# Editing a nanobody against a PRC-barrel domain-containing protein

Target sequence: MIKTSDLRLREIINISDGKKLGLIKDLELNLEEGKIEAIVVPGPGKFLGLFGKDNDYVIPWENIKKIGVDVILVDLNGTQTK

Starting nanobody, numbered sequentially like the target: EVQLVESGGGLVQPGGSLRLSCTASGMISYIIMMGWYRQAPGNQRELAATIADDGEQFYADSVKGRFTISRDKNTVYLQMNSLKPEDTAVYYCHLLLKDRYGNYDSYWGQGTQVTVSS

A model of the two together, with the target as the first chain:
């Protein structure tokens, strides 16, 4: 059994370039089906970003390659912001 | 302090093979992942292959079936078969640790050149 509080402790790694994305900021849920649709991770450069530049990464559940004990591996097939 | 020592690069003809190795030494706490990323001139660094602490392997589509990653303790190996000119790049060893404070730290090797040319 995994709690969302446990998932939020795990570092998100983009496996395609090896970079750390940080921690889960939020979850997008489908309440009708009782499932997680996506994880939300803070986007790059909020401090360096201008208005309308950077948004959070919304990573669909299917783009998660591994939920490990310590990390969550995702594949951002090219940088995609939502 | 952590050091990564890479070896095995070189010049090889198309269709040839090379075996890369990378050994992590120093204050090695808990290894989360070890693997190789590669960078050709003018390109971004990209995954070649990596292996997680539970042994699960991840490959770029461009190398599947030709490259095999393995790990023995603090050493990771990349067997590269059926090499193509497109595989020409600097291959960087990557190490992801969980340190004794619970932080996640990435370490990168100096890179080893692989050149596939007739």
């Amino acid at each position: 059994m995994i709690k969302t509080s446990d998932l939020r402790l795990r570092e998100i790694i983009n496996i395609s370039d090896g970079k750390k994305l940080g921690l889960i900021k939020d979850l997008e849920l489908n309440l009708e089906e009782g499932k997680i649709e996506a994880i939300v991770v803070p986007g790059p450069g909020k401090f360096l970003g201008l208005f309308g530049k950077d948004n959070d990464y919304v990573i669909p559940w299917e783009n998660i390659k591994k939920i490990g004990v310590d990390v969550i591996l995702v594949d951002l097939n090219g940088t995609q912001t939502k | 302090e952590v050091q990564l020592v890479e070896s095995g690069g070189g010049l090889v003809q198309p269709g040839g093979s090379l075996r890369l190795s990378c050994t992590a030494s120093g204050m090695i706490s808990y290894i989360i992942m070890m693997g190789w990323y590669r960078q050709a001139p003018g390109n971004q660094r990209e995954l070649a292959a990596t292996i997680a602490d539970d042994g699960e392997q991840f490959y770029a589509d461009s190398v599947k079936g030709r490259f095999t990653i393995s790990r023995d303790k603090n050493t990771v190996y990349l067997q590269m078969n059926s090499l193509k000119p497109e595989d020409t790049a600097v291959y960087y060893c990557h190490l992801l640790l969980k340190d004794r404070y619970g932080n996640y730290d990435s370490y990168w090797g100096q890179g080893t050149q692989v050149t596939v040319s007739s």

All structures and binding outcomes here are computed predictions, unsupported by any affinity measurement.

## Step 1: L96->Y + K98->R

This pair of CDR3 edits was expected to enhance affinity and became the incumbent. Leucine had touched only target I13, whereas the larger tyrosine also reached K20 and V71 and hydrogen-bonded to E11. Arginine preserved lysine's salt bridge to target D70. Binder Y104 lost some contacts, and neither edit could be credited separately.

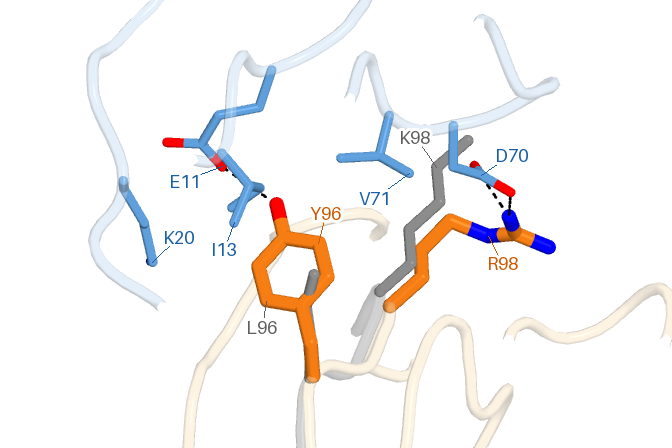
L96->Y + K98->R beside target E11, I13, K20, D70 and V71, with old side chains gray, new ones orange and target residues blue. In every panel, a dashed line is a polar contact in that particular model; the text follows the consensus of the predictions, so the two can differ.

## Step 2: Y104->L + S106->D

Predicted affinity rose, making this CDR3 pair the new incumbent. Leucine gave up tyrosine's contacts with target D70 but packed against E11, K20 and V71, retaining the backbone hydrogen bond to K20. D106 only grazed target G18. Binder Y96 exchanged its bond to E11 for one to the G18 backbone, so the loop may have settled better as a whole.

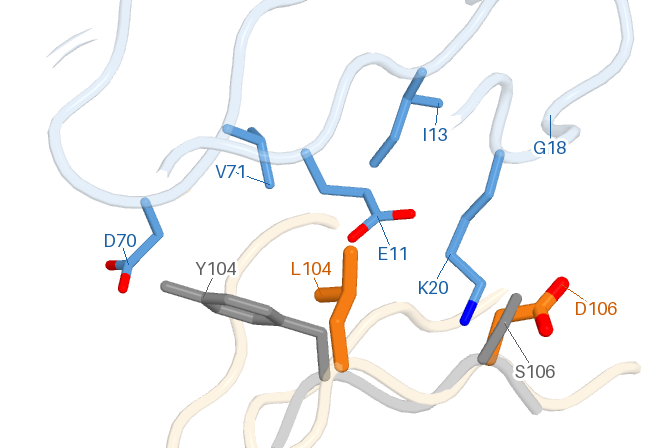
Y104->L + S106->D near target E11, I13, G18, K20, D70 and V71.

## Step 3: R98->E

The charge reversal was expected to reduce affinity and was discarded. Arginine had formed a salt bridge with target D70 and a hydrogen bond to its backbone. Glutamate lost both and put two negative charges together, probably replacing attraction with repulsion.

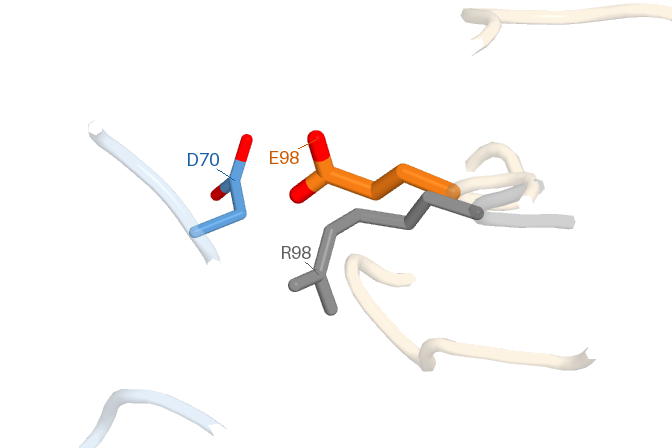
R98->E beside target D70.

## Step 4: Y96->S

Expected affinity fell, so tyrosine stayed. It had lain against target I13, G18 and K20 and hydrogen-bonded to the backbone of the latter two. Serine merely brushed I13, suggesting that a hydroxyl was of little use without the ring's reach and surface.

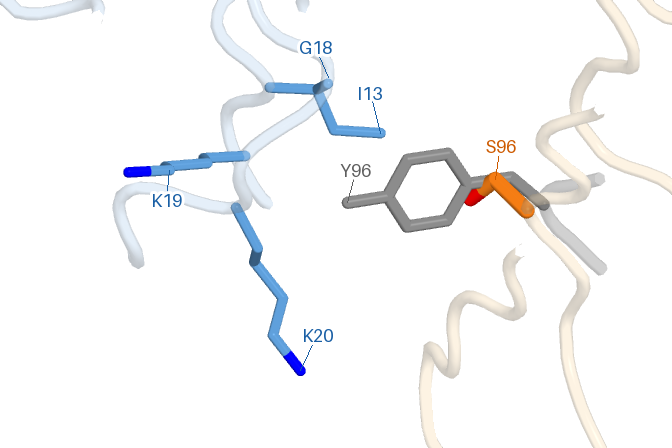
Y96->S near target I13, G18, K19 and K20.

## Step 5: I32->T + L104->F

Together these edits were predicted to reduce affinity and were dropped. In CDR1, the more polar threonine kept contact with target V71 but not D70. Phenylalanine still met target E11 and V71, yet lost both the packing and the backbone hydrogen bond with K20. Either edit could have been responsible.

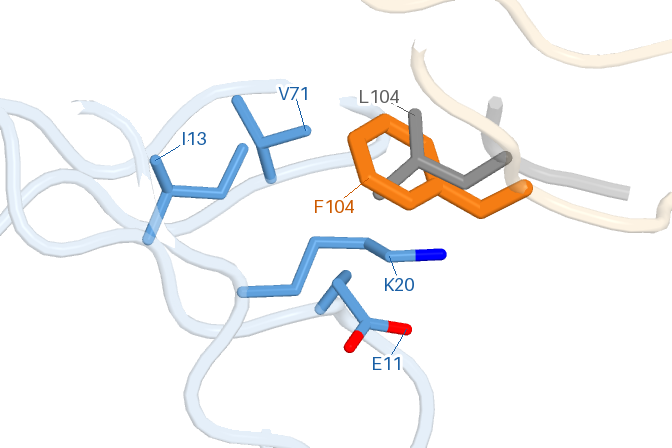
L104->F near target E11, I13, K20 and V71.

## Step 6: F58->I

This CDR2 edit was rejected, as it was expected to reduce affinity. Phenylalanine had spanned target I15, K65, K66 and L73, while isoleucine scarcely reached L73. A broad ring probably suited this patch of aliphatic side chains and lysine stems better than a compact hydrophobic group.

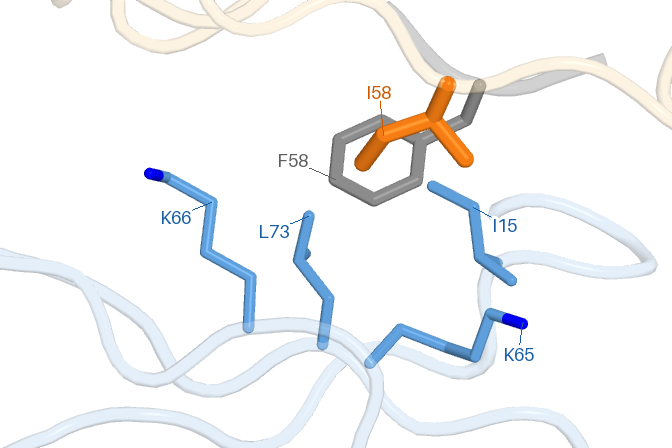
F58->I near target I15, K65, K66 and L73.

## Step 7: I32->L + T50->N

Modelled affinity declined, and the incumbent stood. Leucine, which branches farther from the backbone than isoleucine, kept target D70 but lost V71. In CDR2, asparagine retained little of threonine's contact with target I15. Binder Y96 and R98 each also lost a hydrogen bond to the target backbone, leaving several possible causes.

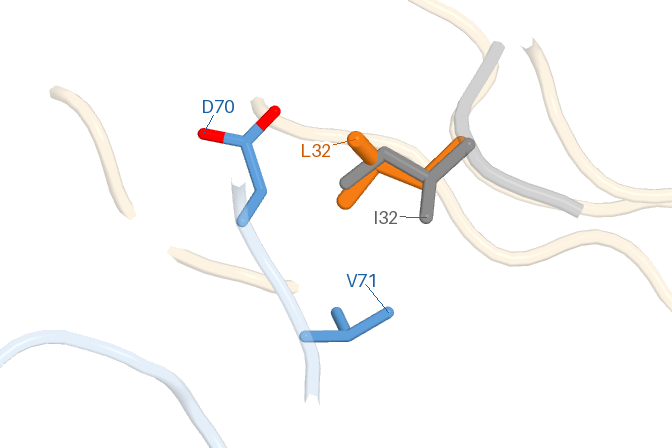
I32->L beside target D70 and V71.

## Step 8: D53->E + E56->Y

These CDR2 edits left expected affinity essentially unchanged and were not kept. Position 53 no longer held a negative charge close to target D70 and just skimmed V69. Tyrosine replaced a salt bridge to target K66 with packing, while binder R98 gained a salt bridge to E11. Gains and losses may have cancelled.

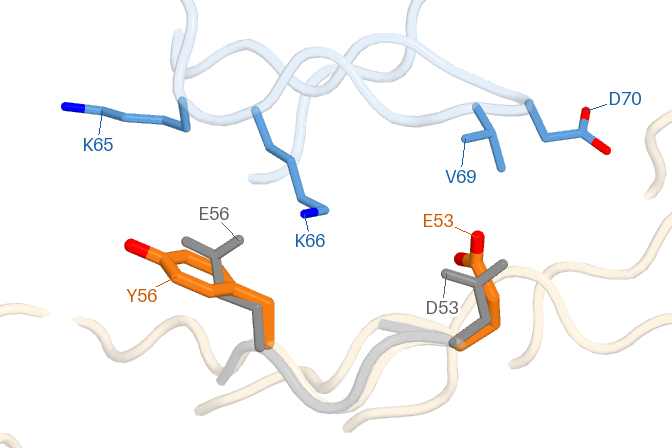
D53->E + E56->Y near target K65, K66, V69 and D70.

## Step 9: H94->L

No clear change in affinity was predicted, so histidine remained at the base of CDR3. Leucine loosened the contact with target G18, but binder W108 moved against that glycine, possibly compensating.

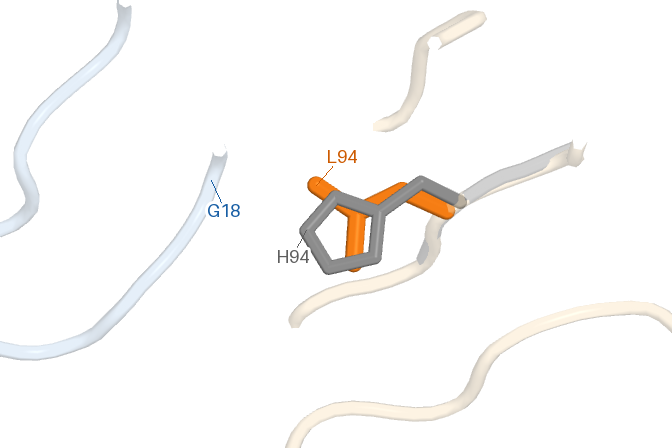
H94->L beside target G18.

## Step 10: Y96->S + L104->N

The combination was expected to reduce affinity greatly and was discarded. Serine again kept only a faint contact with target I13. Asparagine preserved the backbone hydrogen bond to target K20 but lost leucine's packing against E11, K20 and V71. Since the decline exceeded that of Y96->S alone, this packing probably mattered too.

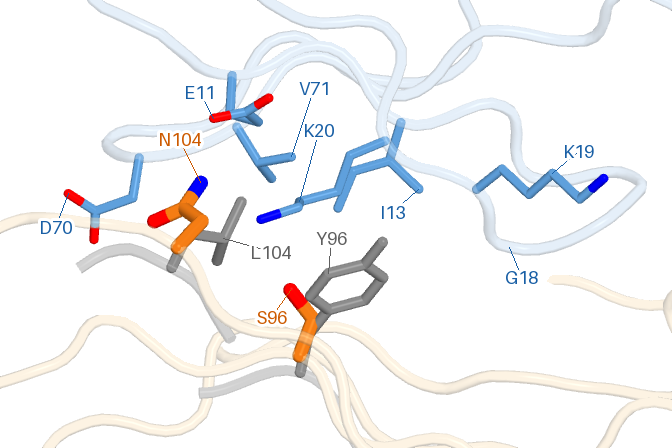
Y96->S + L104->N near target E11, I13, G18, K19, K20, D70 and V71.

## Step 11: D54->S + Y96->R

Predicted affinity dropped sharply, and the incumbent was retained. The variant could not be placed reliably on the target, so its contacts were unknown. Serine removed the charge that had paired with target K66, and arginine replaced a well-packed ring with a positive charge where target K20 had been a neighbor. Both were plausible liabilities.

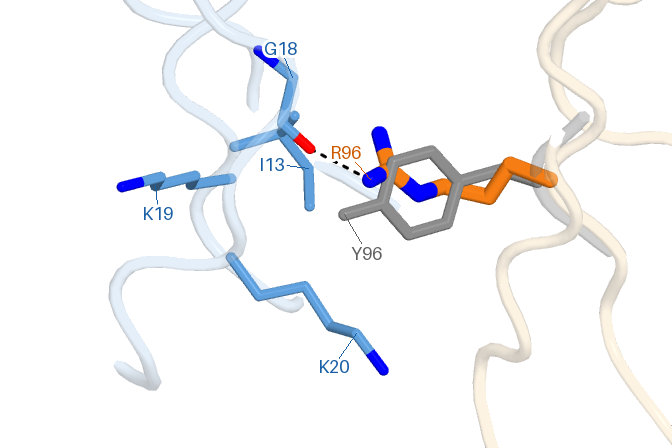
Y96->R with target I13, G18, K19 and K20.

## Step 12: I32->V

Valine was expected to enhance affinity and was carried forward. Although one carbon smaller, it touched target D70 and V71 just as isoleucine had, so its own contacts did not explain the gain. It may have let its neighbors adjust: binder Y30 reached D70, R98 gained a salt bridge to E11, and D53 no longer crowded D70 with a like charge.

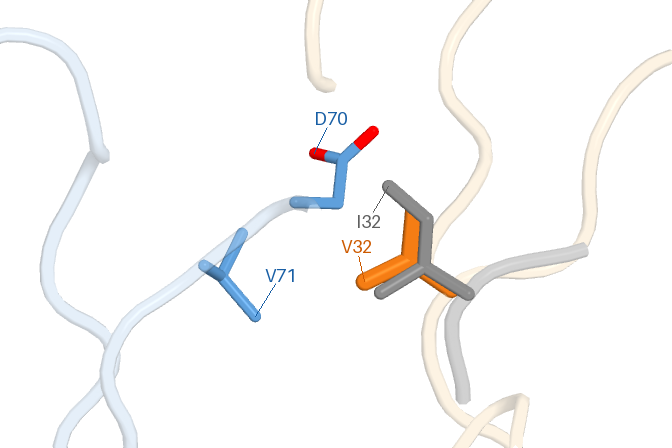
I32->V beside target D70 and V71.

## Step 13: F58->P

Proline was predicted to reduce affinity and was not adopted. Of phenylalanine's partners, it kept target I15 but lost K65, K66 and L73. As with isoleucine, the smaller side chain apparently could not cover the patch, and proline may also have constrained the backbone.

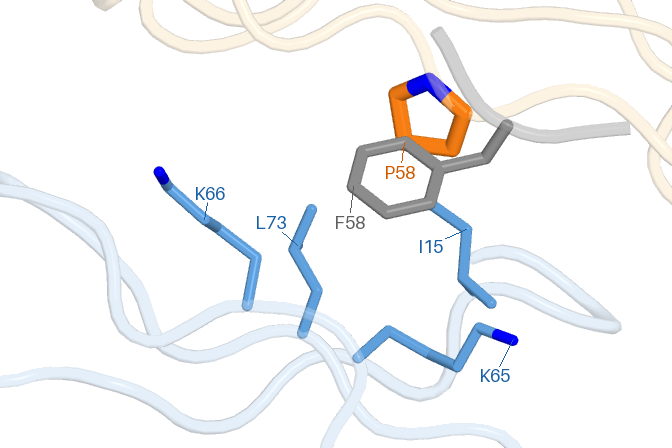
F58->P near target I15, K65, K66 and L73.

## Step 14: Q57->T

Expected affinity stayed about the same, as did the incumbent. Neither glutamine nor threonine made a lasting target contact at this CDR2 position, which probably explained the tolerance.

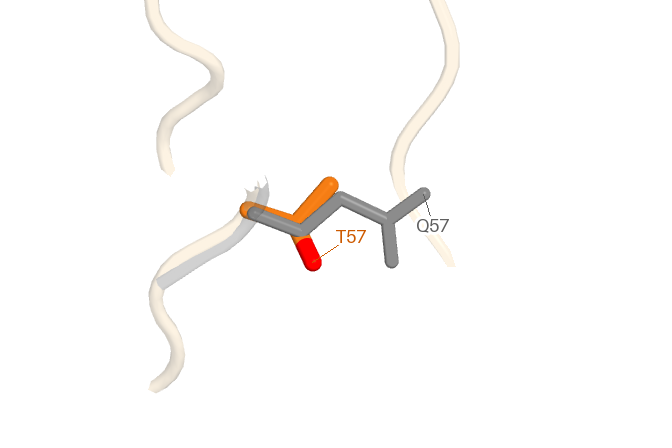
Q57->T, with no target residue close enough to draw.

## Step 15: A52->V + D53->N

This pair was predicted to be neutral for affinity and was set aside. Valine rested against target K66 as alanine had. Asparagine hydrogen-bonded to target D70, which aspartate had hardly touched. Binder Y30 and R98 also gained hydrogen bonds to D70, but R98 lost its salt bridge there, perhaps offsetting the benefit.

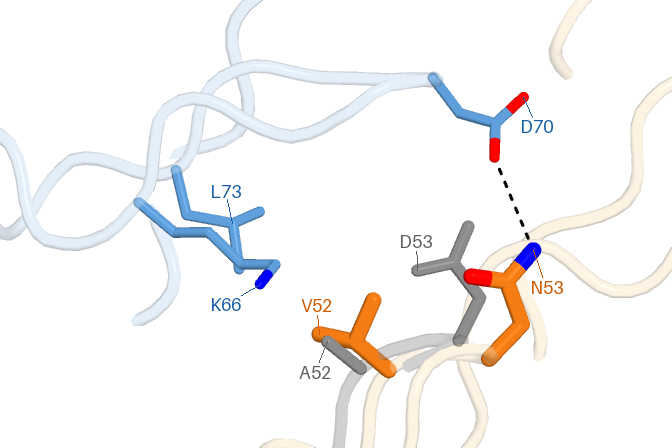
A52->V + D53->N near target K66, D70 and L73.

## Step 16: A52->V + L97->D

Modelled affinity held level, and neither edit was kept. Valine again simply preserved the contact with target K66. CDR3 position 97 had no persistent target partner before or after, so the added charge apparently had little to act on.

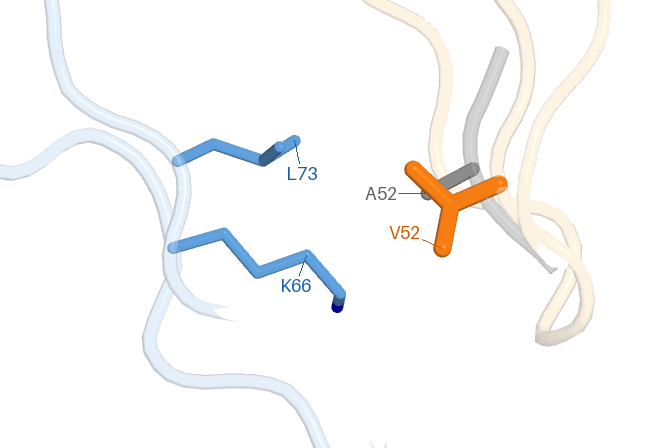
A52->V near target K66 and L73.

## Step 17: V32->I + L104->A

A large reduction in affinity was expected, ruling this pair out. Isoleucine kept target D70 and V71 but undid step 12. Alanine only grazed target K20, where leucine had packed against E11, I13, K20 and V71 and made a backbone hydrogen bond. The decline exceeded what reversal alone would suggest, implicating the truncation at 104 as well.

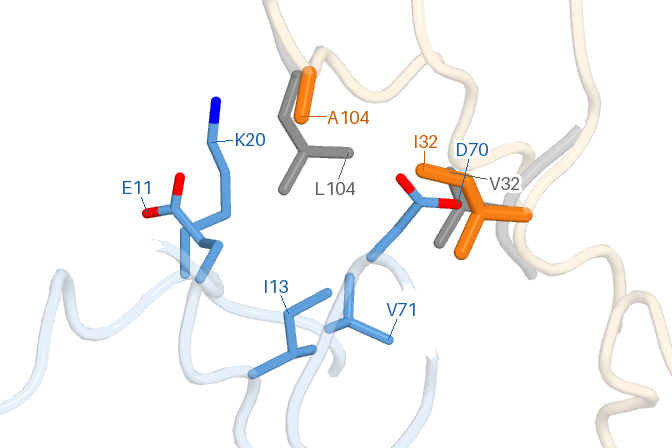
V32->I + L104->A near target E11, I13, K20, D70 and V71.

## Step 18: A52->V + L97->N

The edits made no appreciable difference to predicted affinity, leaving the incumbent in place. Valine maintained alanine's contact with target K66, and asparagine, like leucine, found no stable partner. Small contact shifts elsewhere apparently balanced out.

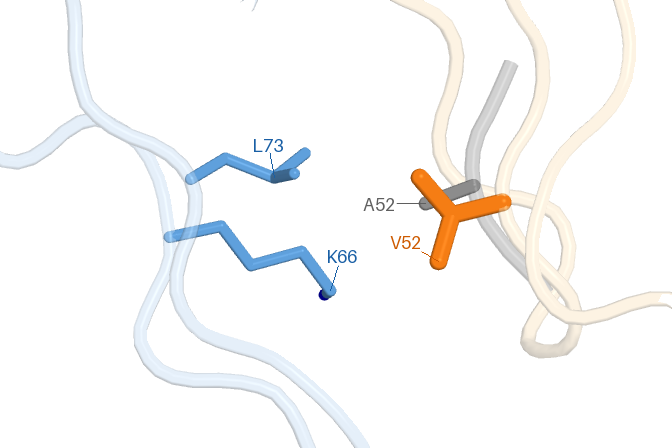
A52->V beside target K66 and L73.

## The final design

The best design came from step 12 and carried I32->V + L96->Y + K98->R + Y104->L + S106->D. It was expected to enhance affinity greatly over the start, although its modelled interface was only moderately certain.

Final sequence: EVQLVESGGGLVQPGGSLRLSCTASGMISYIVMMGWYRQAPGNQRELAATIADDGEQFYADSVKGRFTISRDKNTVYLQMNSLKPEDTAVYYCHLYLRDRYGNLDDYWGQGTQVTVSS

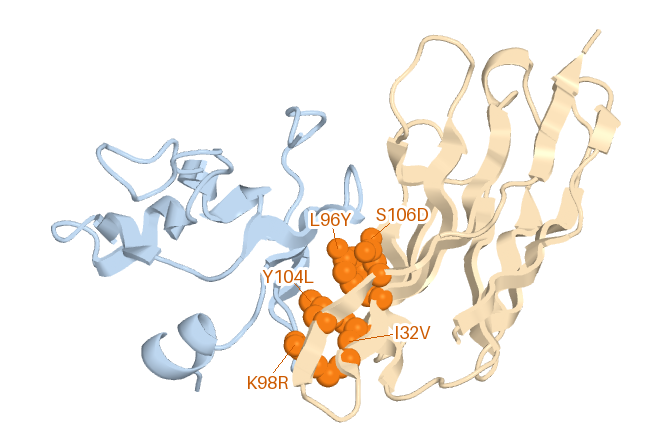
The final complex, with the target pale blue, the binder pale orange and side chains that differ from the start as orange spheres.

## What the target wants from a binder

The predictions favored a CDR3 combining close packing with complementary charge. Tyrosine at binder position 96 covered target I13 and G18 and hydrogen-bonded to the backbone of G18 and K20. Leucine at 104 fitted against target E11, I13, K20 and V71, and positively charged R98 paired with E11 and D70.

Elsewhere, they favored a small, branched valine at binder position 32 beside target D70 and V71, and an aromatic ring at 58 across I15, K65, K66 and L73. Binder D54 and E56 formed salt bridges with target K66, though neither was tested alone. Framework Y37 and L47, never edited, held the target's I15 to G18 stretch. Binder positions 52, 57, 94 and 97 tolerated the replacements tried, without evident gain.

The predictions argued against a negative charge at binder position 98, small side chains at 96 and nonaromatic ones at 58. With less certainty, because those edits came in pairs, they also disfavored arginine at 96, threonine or leucine at 32, and shrinking L104 or replacing it with a polar or aromatic residue.